# Nanobody variants against a bacterial TfoX C-terminal domain

The surface that this nanobody covered on its target, a bacterial TfoX C-terminal domain-containing protein, was largely helical, with a run of glutamates next to a small nonpolar patch. Nothing was measured in the laboratory: all structures and effects on binding were computed predictions.

Target sequence: MDSKIENLTQMKNIGKVVAEKLIEVGITSPEELKALGSEQAFVRLQTIDETACLSMLQALEGAVQGIRWHNLPQERKEELKEFLHLRRI

Starting nanobody sequence: QVQLVETGGGLVQPGGSLRLSCAASGFFFMYFSMGWARQVPGKGLEWVSRIRLLGKAYYQDSVKGRFTISRDNAKSTVYLQMNSLKPEDTAVYYCAKVNYNLGKRTALWGQGTQVTVSS

Predicted structure:
């Protein structure tokens, strides 16, 4: 538990609260998060966190890319927003 | 398992039109950008067009104004309407599911359909 949280929180944009939620839904390492990708990780997180939002989705994508979320390419930010919009319908 | 099946290719004269279709299955189609790429003889695989989840489209410069990509989420199908075809458009056309792998845009490809533009 503690080593898994430490490993995940070394990723950009990932704090302790998000790391704990990732572990709860079976994503226990940076390698697993990168392989699964931001969108599918977000879908799992939604099953335990009704407040999951665009900023969480963008944070996950930044973690996967190894950059701060506000530095994501604009097209990618727009795609993630479109993904979230379609999830809500 | 992801399947992409292209149809609509064939032989057409210069100036003619073809409409390619790609039937997709094995994934939630509406959540993915889709596209078309082509393998021109003697060249590598090149992107032709992409379409985002809500329909924003992108085109290679050489096909702008002649080709139109569209999608029908209810039918899990992406289309490429190709007008004013030129011999240079002769290629195997592949449908693509756009993925992100370690933050990089990548694609899963279908089997391809041959388009031949010749008099």
């Amino acid at each position: 538990m503690d080593s898994k949280i430490e490993n995940l929180t070394q990723m950009k944009n990932i704090g302790k609260v998000v790391a704990e939620k990732l572990i709860e839904v079976g994503i226990t390492s940076p390698e697993e998060l990168k392989a699964l990708g931001s969108e599918q990780a977000f879908v799992r997180l939604q099953t335990i966190d009704e407040t999951a939002c665009l900023s969480m989705l963008q944070a996950l994508e930044g973690a996967v890319q190894g950059i701060r979320w506000h530095n994501l390419p604009q097209e990618r930010k727009e795609e993630l927003k479109e993904f979230l919009h379609l999830r809500r319908i | 398992q992801v399947q992409l099946v292209e149809t609509g290719g064939g032989l057409v004269q210069p100036g003619g039109s073809l409409r390619l279709s790609c039937a997709a299955s094995g994934f939630f189609f509406m959540y993915f950008s889709m596209g078309w790429a082509r393998q021109v003889p003697g060249k590598g695989l090149e992107w032709v067009s992409r379409i985002r989840l809500l329909g924003k489209a992108y085109y290679q410069d050489s096909v702008k104004g002649r080709f139109t990509i569209s999608r029908d989420n209810a039918k899990s199908t992406v289309y490429l309407q190709m007008n004013s075809l030129k011999p240079e458009d002769t290629a195997v056309y592949y449908c693509a599911k756009v993925n992100y792998n370690l933050g990089k845009r990548t694609a899963l490809w279908g089997q391809g359909t041959q388009v031949t533009v010749s008099s």

Residues were numbered sequentially along each chain, not by an antibody scheme. In the starting model, binder R50, R52 and R105 formed salt bridges with the target glutamates E75, E78, E79 and E82. Binder Y58 rested on target E75, and binder Y100 met target R76 and E79. Further along the helix, binder M30 and Y31 in CDR1 and L53 and L54 in CDR2 covered the area around target F83 and L86. Each trial made one replacement in the working design, the best variant up to that point, and was compared with it.

## The rim and the nonpolar patch

In trial 1, L102P was expected to weaken the complex greatly. Binder L102 in CDR3 had leaned against target K34, and the proline variant could not be placed reliably on the target. Proline restricts the backbone and lacks an amide hydrogen, so it may have distorted the loop as well as removing the leucine contact.

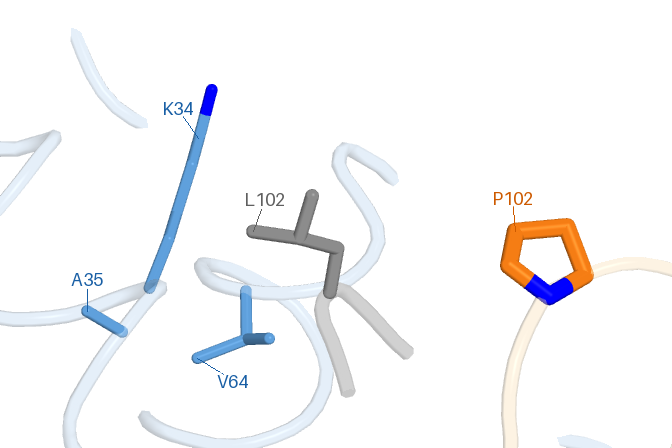
L102P on the earlier design's pose near target K34, A35 and V64, with the old side chain gray, the new one orange and target residues blue. Each close-up shows one of several predicted models, with close polar atoms joined by dashes; the description keeps to bonds found in a majority of the models.

With L53V, in trial 2, the binder was predicted to grip the target far less well. Binder L53 had lain across target E82, F83 and L86, whereas the variant had no dependable bound arrangement. Valine is shorter and branches next to the backbone, which probably made it a poor fit for this patch.

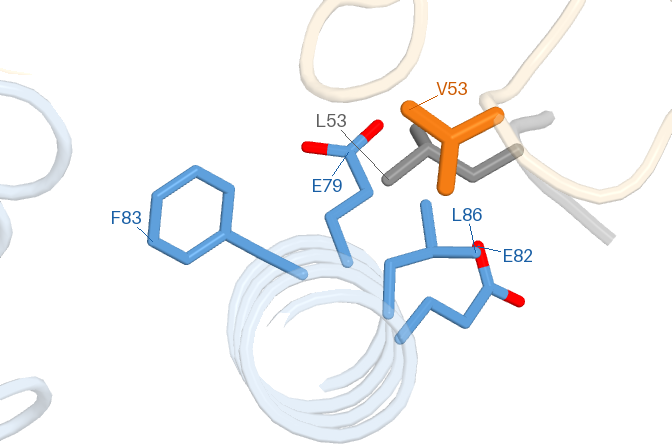
L53V beside target E79, E82, F83 and L86.

For F28E, in trial 3, the computed verdict on binding was favorable. Neither residue at this CDR1 position made a lasting contact with the target, although binder R50 gained a salt bridge to target E79 elsewhere. The contacts at the replaced position therefore did not explain the gain. F28E was carried forward into the working design.

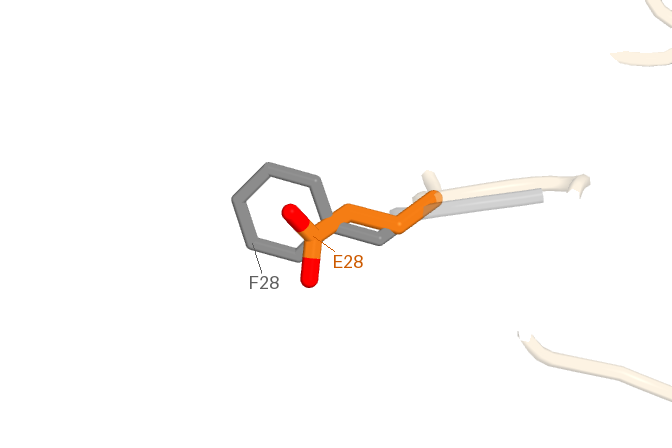
F28E, with no target residue near enough to be drawn.

## The glutamate-rich face

Relative to the working design, R105H in trial 4 was predicted to disfavor complex formation. Binder R105 in CDR3 had formed salt bridges with target E75 and E79, while histidine only touched E79 and hydrogen-bonded to it. Binder Y100 gained a contact with target Q65, but binder R52 and L102 lost theirs with target E75 and K34, respectively. A shorter, mostly neutral side chain was apparently an incomplete substitute for arginine, and R105 was kept.

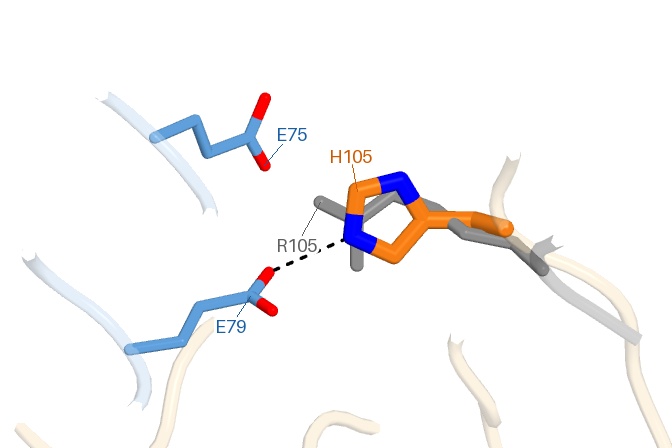
R105H beside target E75 and E79.

R52T, in trial 5, was modelled as a large impairment to binding. Binder R52 in CDR2 had reached all along the acidic run, lying against target E75 and E79 and pairing its charge with E78 and E82. Threonine offered neither that length nor that charge, a likely reason why no reliable complex emerged.

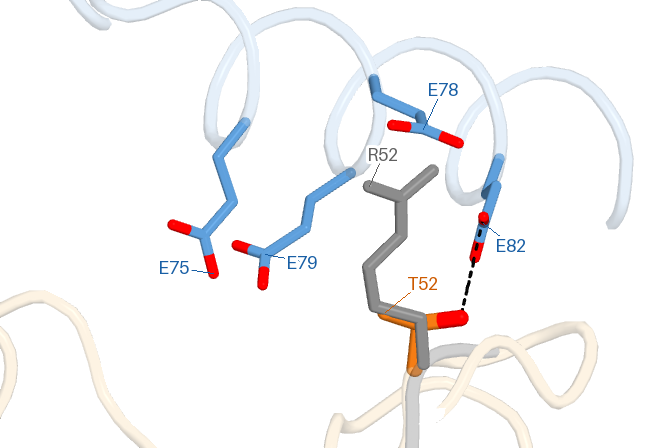
R52T among target E75, E78, E79 and E82.

In trial 6, R52H was expected to destabilize the complex severely. The model again gave no trustworthy placement of the binder. Although histidine is larger than threonine and can donate hydrogen bonds, it carries little charge near neutral pH and probably could not reproduce the salt bridges to target E78 and E82.

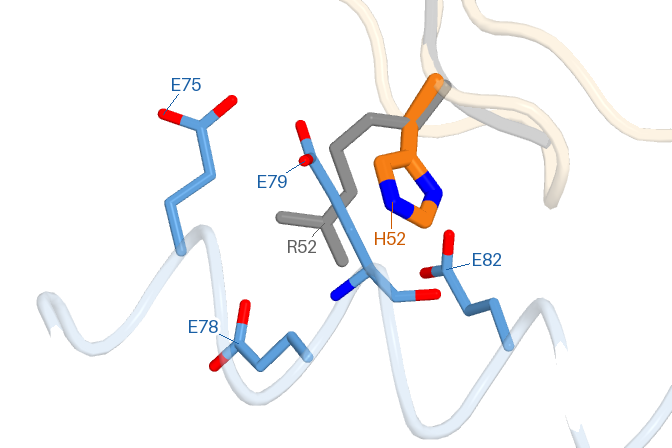
R52H on the earlier design's pose, among target E75, E78, E79 and E82.

With R52E, in trial 7, the predicted hold on the target was far poorer. The replacement put a negative charge where arginine had paired with target carboxylates, and the bound geometry was left uncertain. Repulsion was plausible, but the similarly poor threonine and histidine variants suggested that losing the long cationic side chain was damaging enough. The working design retained R52.

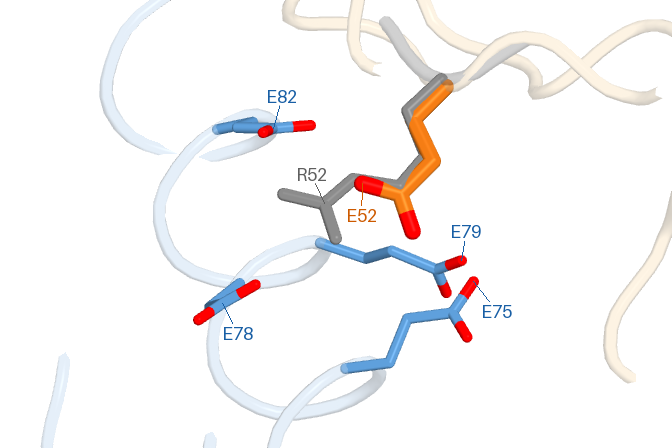
R52E on the earlier design's pose, among target E75, E78, E79 and E82.

## The patch around target F83 and L86

For Y31F, in trial 8, the predicted effect on binding was favorable. Both rings at this CDR1 position sat against target F83, L86 and R87, so the only chemical difference was the missing hydroxyl. The unchanged contacts offered no explanation, though a ring without a polar group may have been easier to bury among mostly nonpolar neighbors. Y31F joined F28E in the working design.

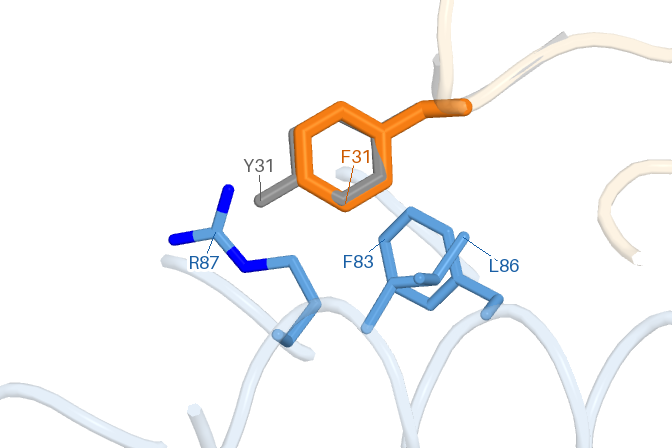
Y31F against target F83, L86 and R87.

Compared with that design, L53I in trial 9 appeared in the model to disfavor complex formation strongly. Isoleucine touched target E82, F83 and L86 just as leucine had, but the adjacent binder L54 lost its contact with target H85. Together with the valine result, this suggested that branching next to the backbone suited the site poorly, even when size and hydrophobicity were preserved. Leucine stayed.

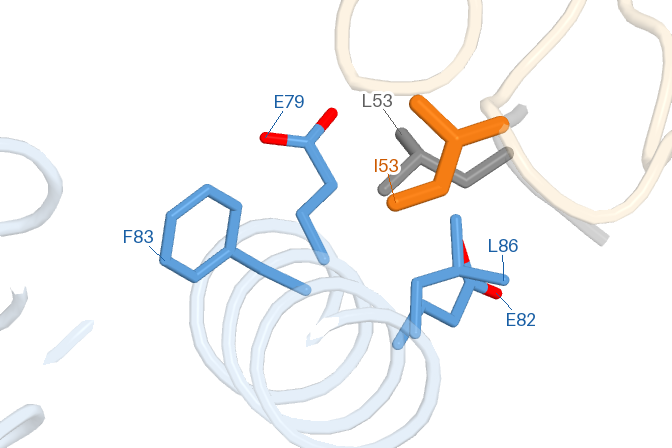
L53I beside target E79, E82, F83 and L86.

## The surface around target R76

Y100W, in trial 10, was a predicted improvement in binding. Tyrosine at this CDR3 position had rested on target R76 and hydrogen-bonded to E79. Tryptophan kept both interactions and spread over target Q65, P73, E75 and E79, so its larger ring system probably filled the surface better while still supplying a hydrogen-bond donor.

Other contacts shifted with it. Binder L102 left target K34 and formed a backbone-to-backbone hydrogen bond with target Q65, while binder F32 and L53 gained contacts with target E39 and E79, respectively. Binder F31 no longer touched target R87, nor binder R52 target E79. Y100W was added to the working design.

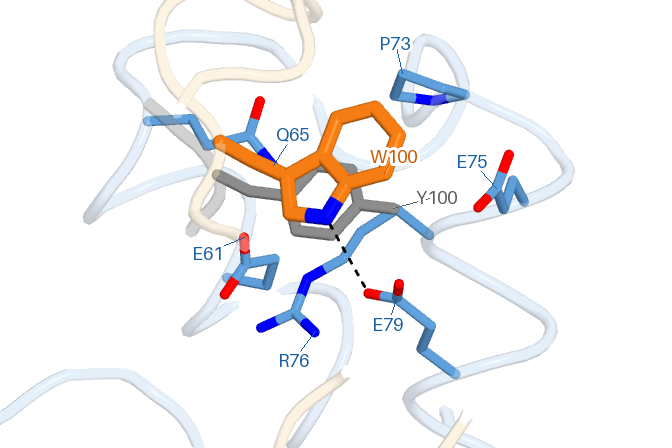
Y100W, with the old binder laid onto the new pose, near target E61, Q65, P73, E75, R76 and E79.

In trial 11, F32R was expected to leave the strength of the complex about unchanged. Binder F32 in CDR1 had lain against target E39. Arginine made a salt bridge with that glutamate but also came close to the positive charge of target R76, so attraction and repulsion may have cancelled. The replacement was not carried forward.

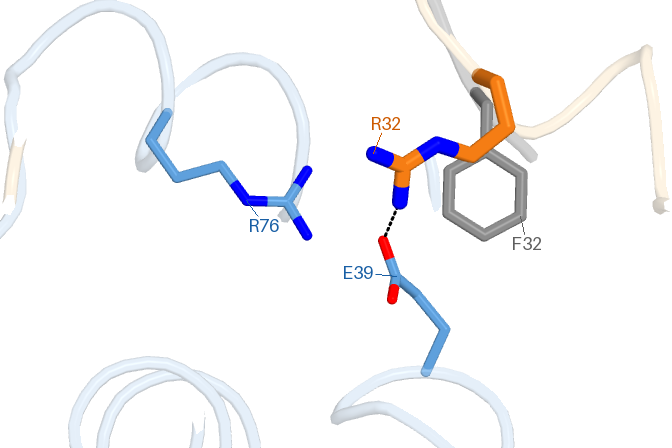
F32R near target E39 and R76.

## The CDR2 contact with target E82

With L53D, in trial 12, the binder was computed to hold the target much more weakly. In the working design, binder L53 covered target E79, E82, F83 and L86 and made a backbone hydrogen bond to E82. Aspartate kept none of these and sat near the like charge of target E39. Binder F31 gained a contact with target Q40, but other interactions disappeared, including the hydrogen bond from binder S33 to target E79. A carboxylate probably suited neither the nonpolar patch nor its acidic border.

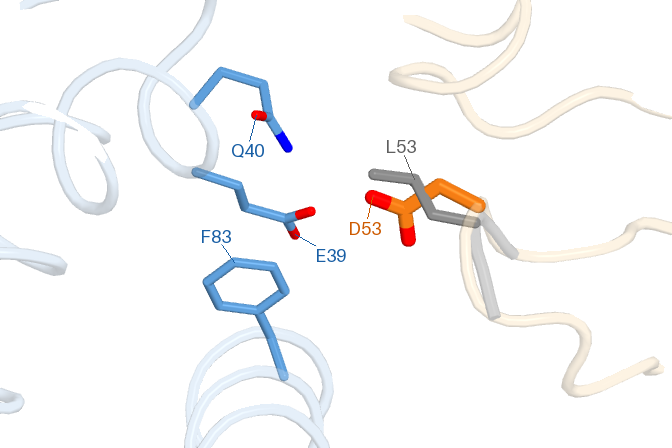
L53D, with the old binder laid onto the new pose, near target E39, Q40 and F83.

For L53N, in trial 13, the modelled verdict on binding was unfavorable. Asparagine still touched target E82 and L86 but lost E79, F83 and the backbone hydrogen bond. The setback was smaller than those for valine, isoleucine and aspartate, perhaps because asparagine is uncharged and branches at the same point as leucine. L53 again remained in place.

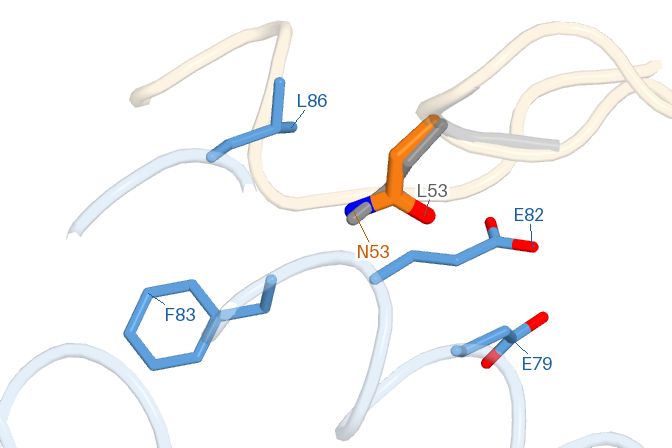
L53N beside target E79, E82, F83 and L86.

## The CDR3 contacts with target Q65 and E75

Against the working design, G103Y in trial 14 was predicted to hinder complex formation greatly. The backbone of binder G103 had hydrogen-bonded to target Q65, whereas tyrosine lay against target I67 instead. Binder W100 and L102 also lost their interactions with Q65, and binder F32 left target E39, although binder R52 gained a contact with target E75. The loop probably needed the small size or flexibility of glycine to approach Q65, and glycine was kept.

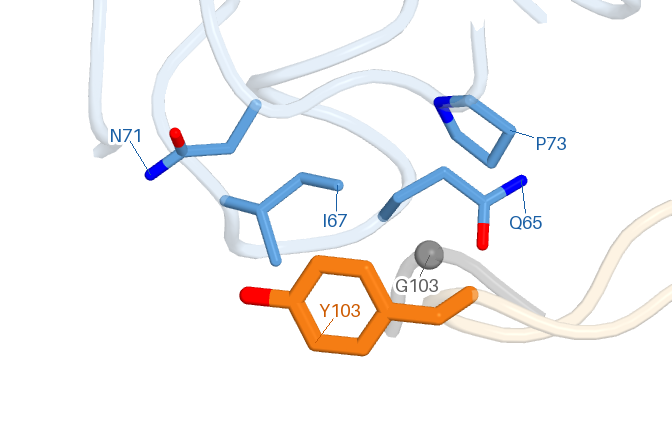
G103Y near target Q65, I67, N71 and P73.

R105Y, in trial 15, was a large predicted impairment to binding. Arginine's salt bridge with target E75 gave way to tyrosine contacts with E75 and E79 and a hydrogen bond to E79. Binder F31 regained target R87, but binder F32, L53 and W100 lost contacts with target E39, E79 and E75, respectively. The bulky ring may have disturbed nearby packing in addition to removing the charge.

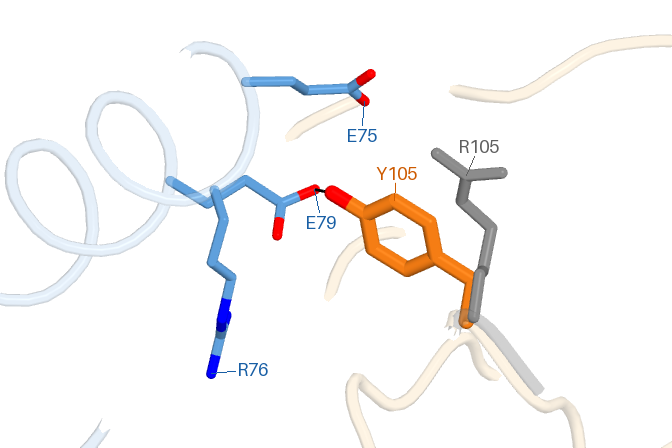
R105Y, with the old binder laid onto the new pose, near target E75, R76 and E79.

In trial 16, R105N was expected to weaken the complex. Asparagine lost the salt bridge to target E75 and found no stable partner. Binder R52 picked up a contact with target E79, while binder F32 lost its contact with target E39. Histidine, tyrosine and asparagine had all fallen short here, which pointed to the missing charge pair as their shared cost, and R105 was retained.

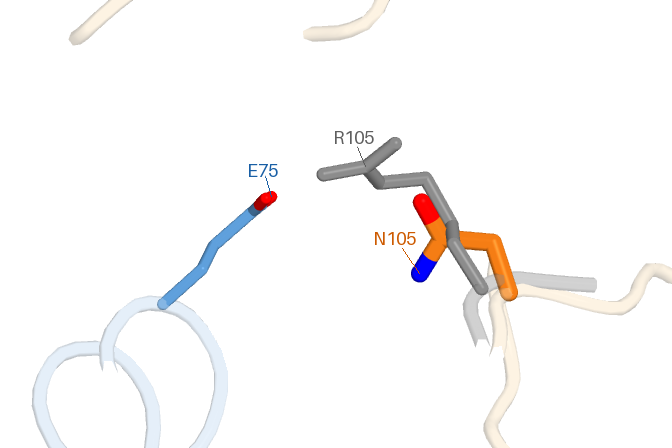
R105N beside target E75.

## The whole interface

The highest-ranked variant was F28E+Y31F+Y100W. It was predicted to bind far better than the starting nanobody, and its interface was modelled with confidence.

Final nanobody sequence: QVQLVETGGGLVQPGGSLRLSCAASGFEFMFFSMGWARQVPGKGLEWVSRIRLLGKAYYQDSVKGRFTISRDNAKSTVYLQMNSLKPEDTAVYYCAKVNWNLGKRTALWGQGTQVTVSS

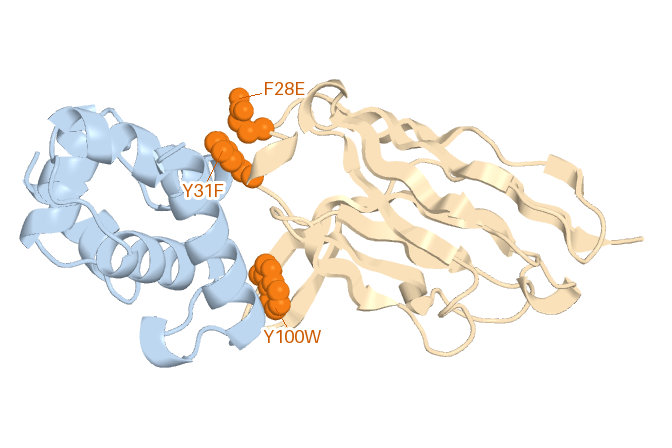
The final complex, with the target pale blue, the binder pale orange and the side chains changed by F28E+Y31F+Y100W as orange spheres.

The predictions favored long, positively charged side chains facing the target's glutamates: binder R52 for target E78 and E82, and binder R105 for target E75. On the nonpolar patch they favored leucine at binder position 53, against target F83 and L86, and phenylalanine over tyrosine at position 31. In CDR3 they favored tryptophan at 100, with L102 and G103 presenting their backbones to target Q65. Glutamate was preferred to phenylalanine at binder position 28 without any steady contact, and position 32 accepted either phenylalanine or arginine. Binder M30, S33, R50, L54 and Y58 also touched the target but were not varied.

The changes to avoid, according to the same predictions, were removing the positive charge at binder position 52 or 105, placing a β-branched, polar or acidic residue at 53, and introducing proline at 102 or a bulky ring at 103.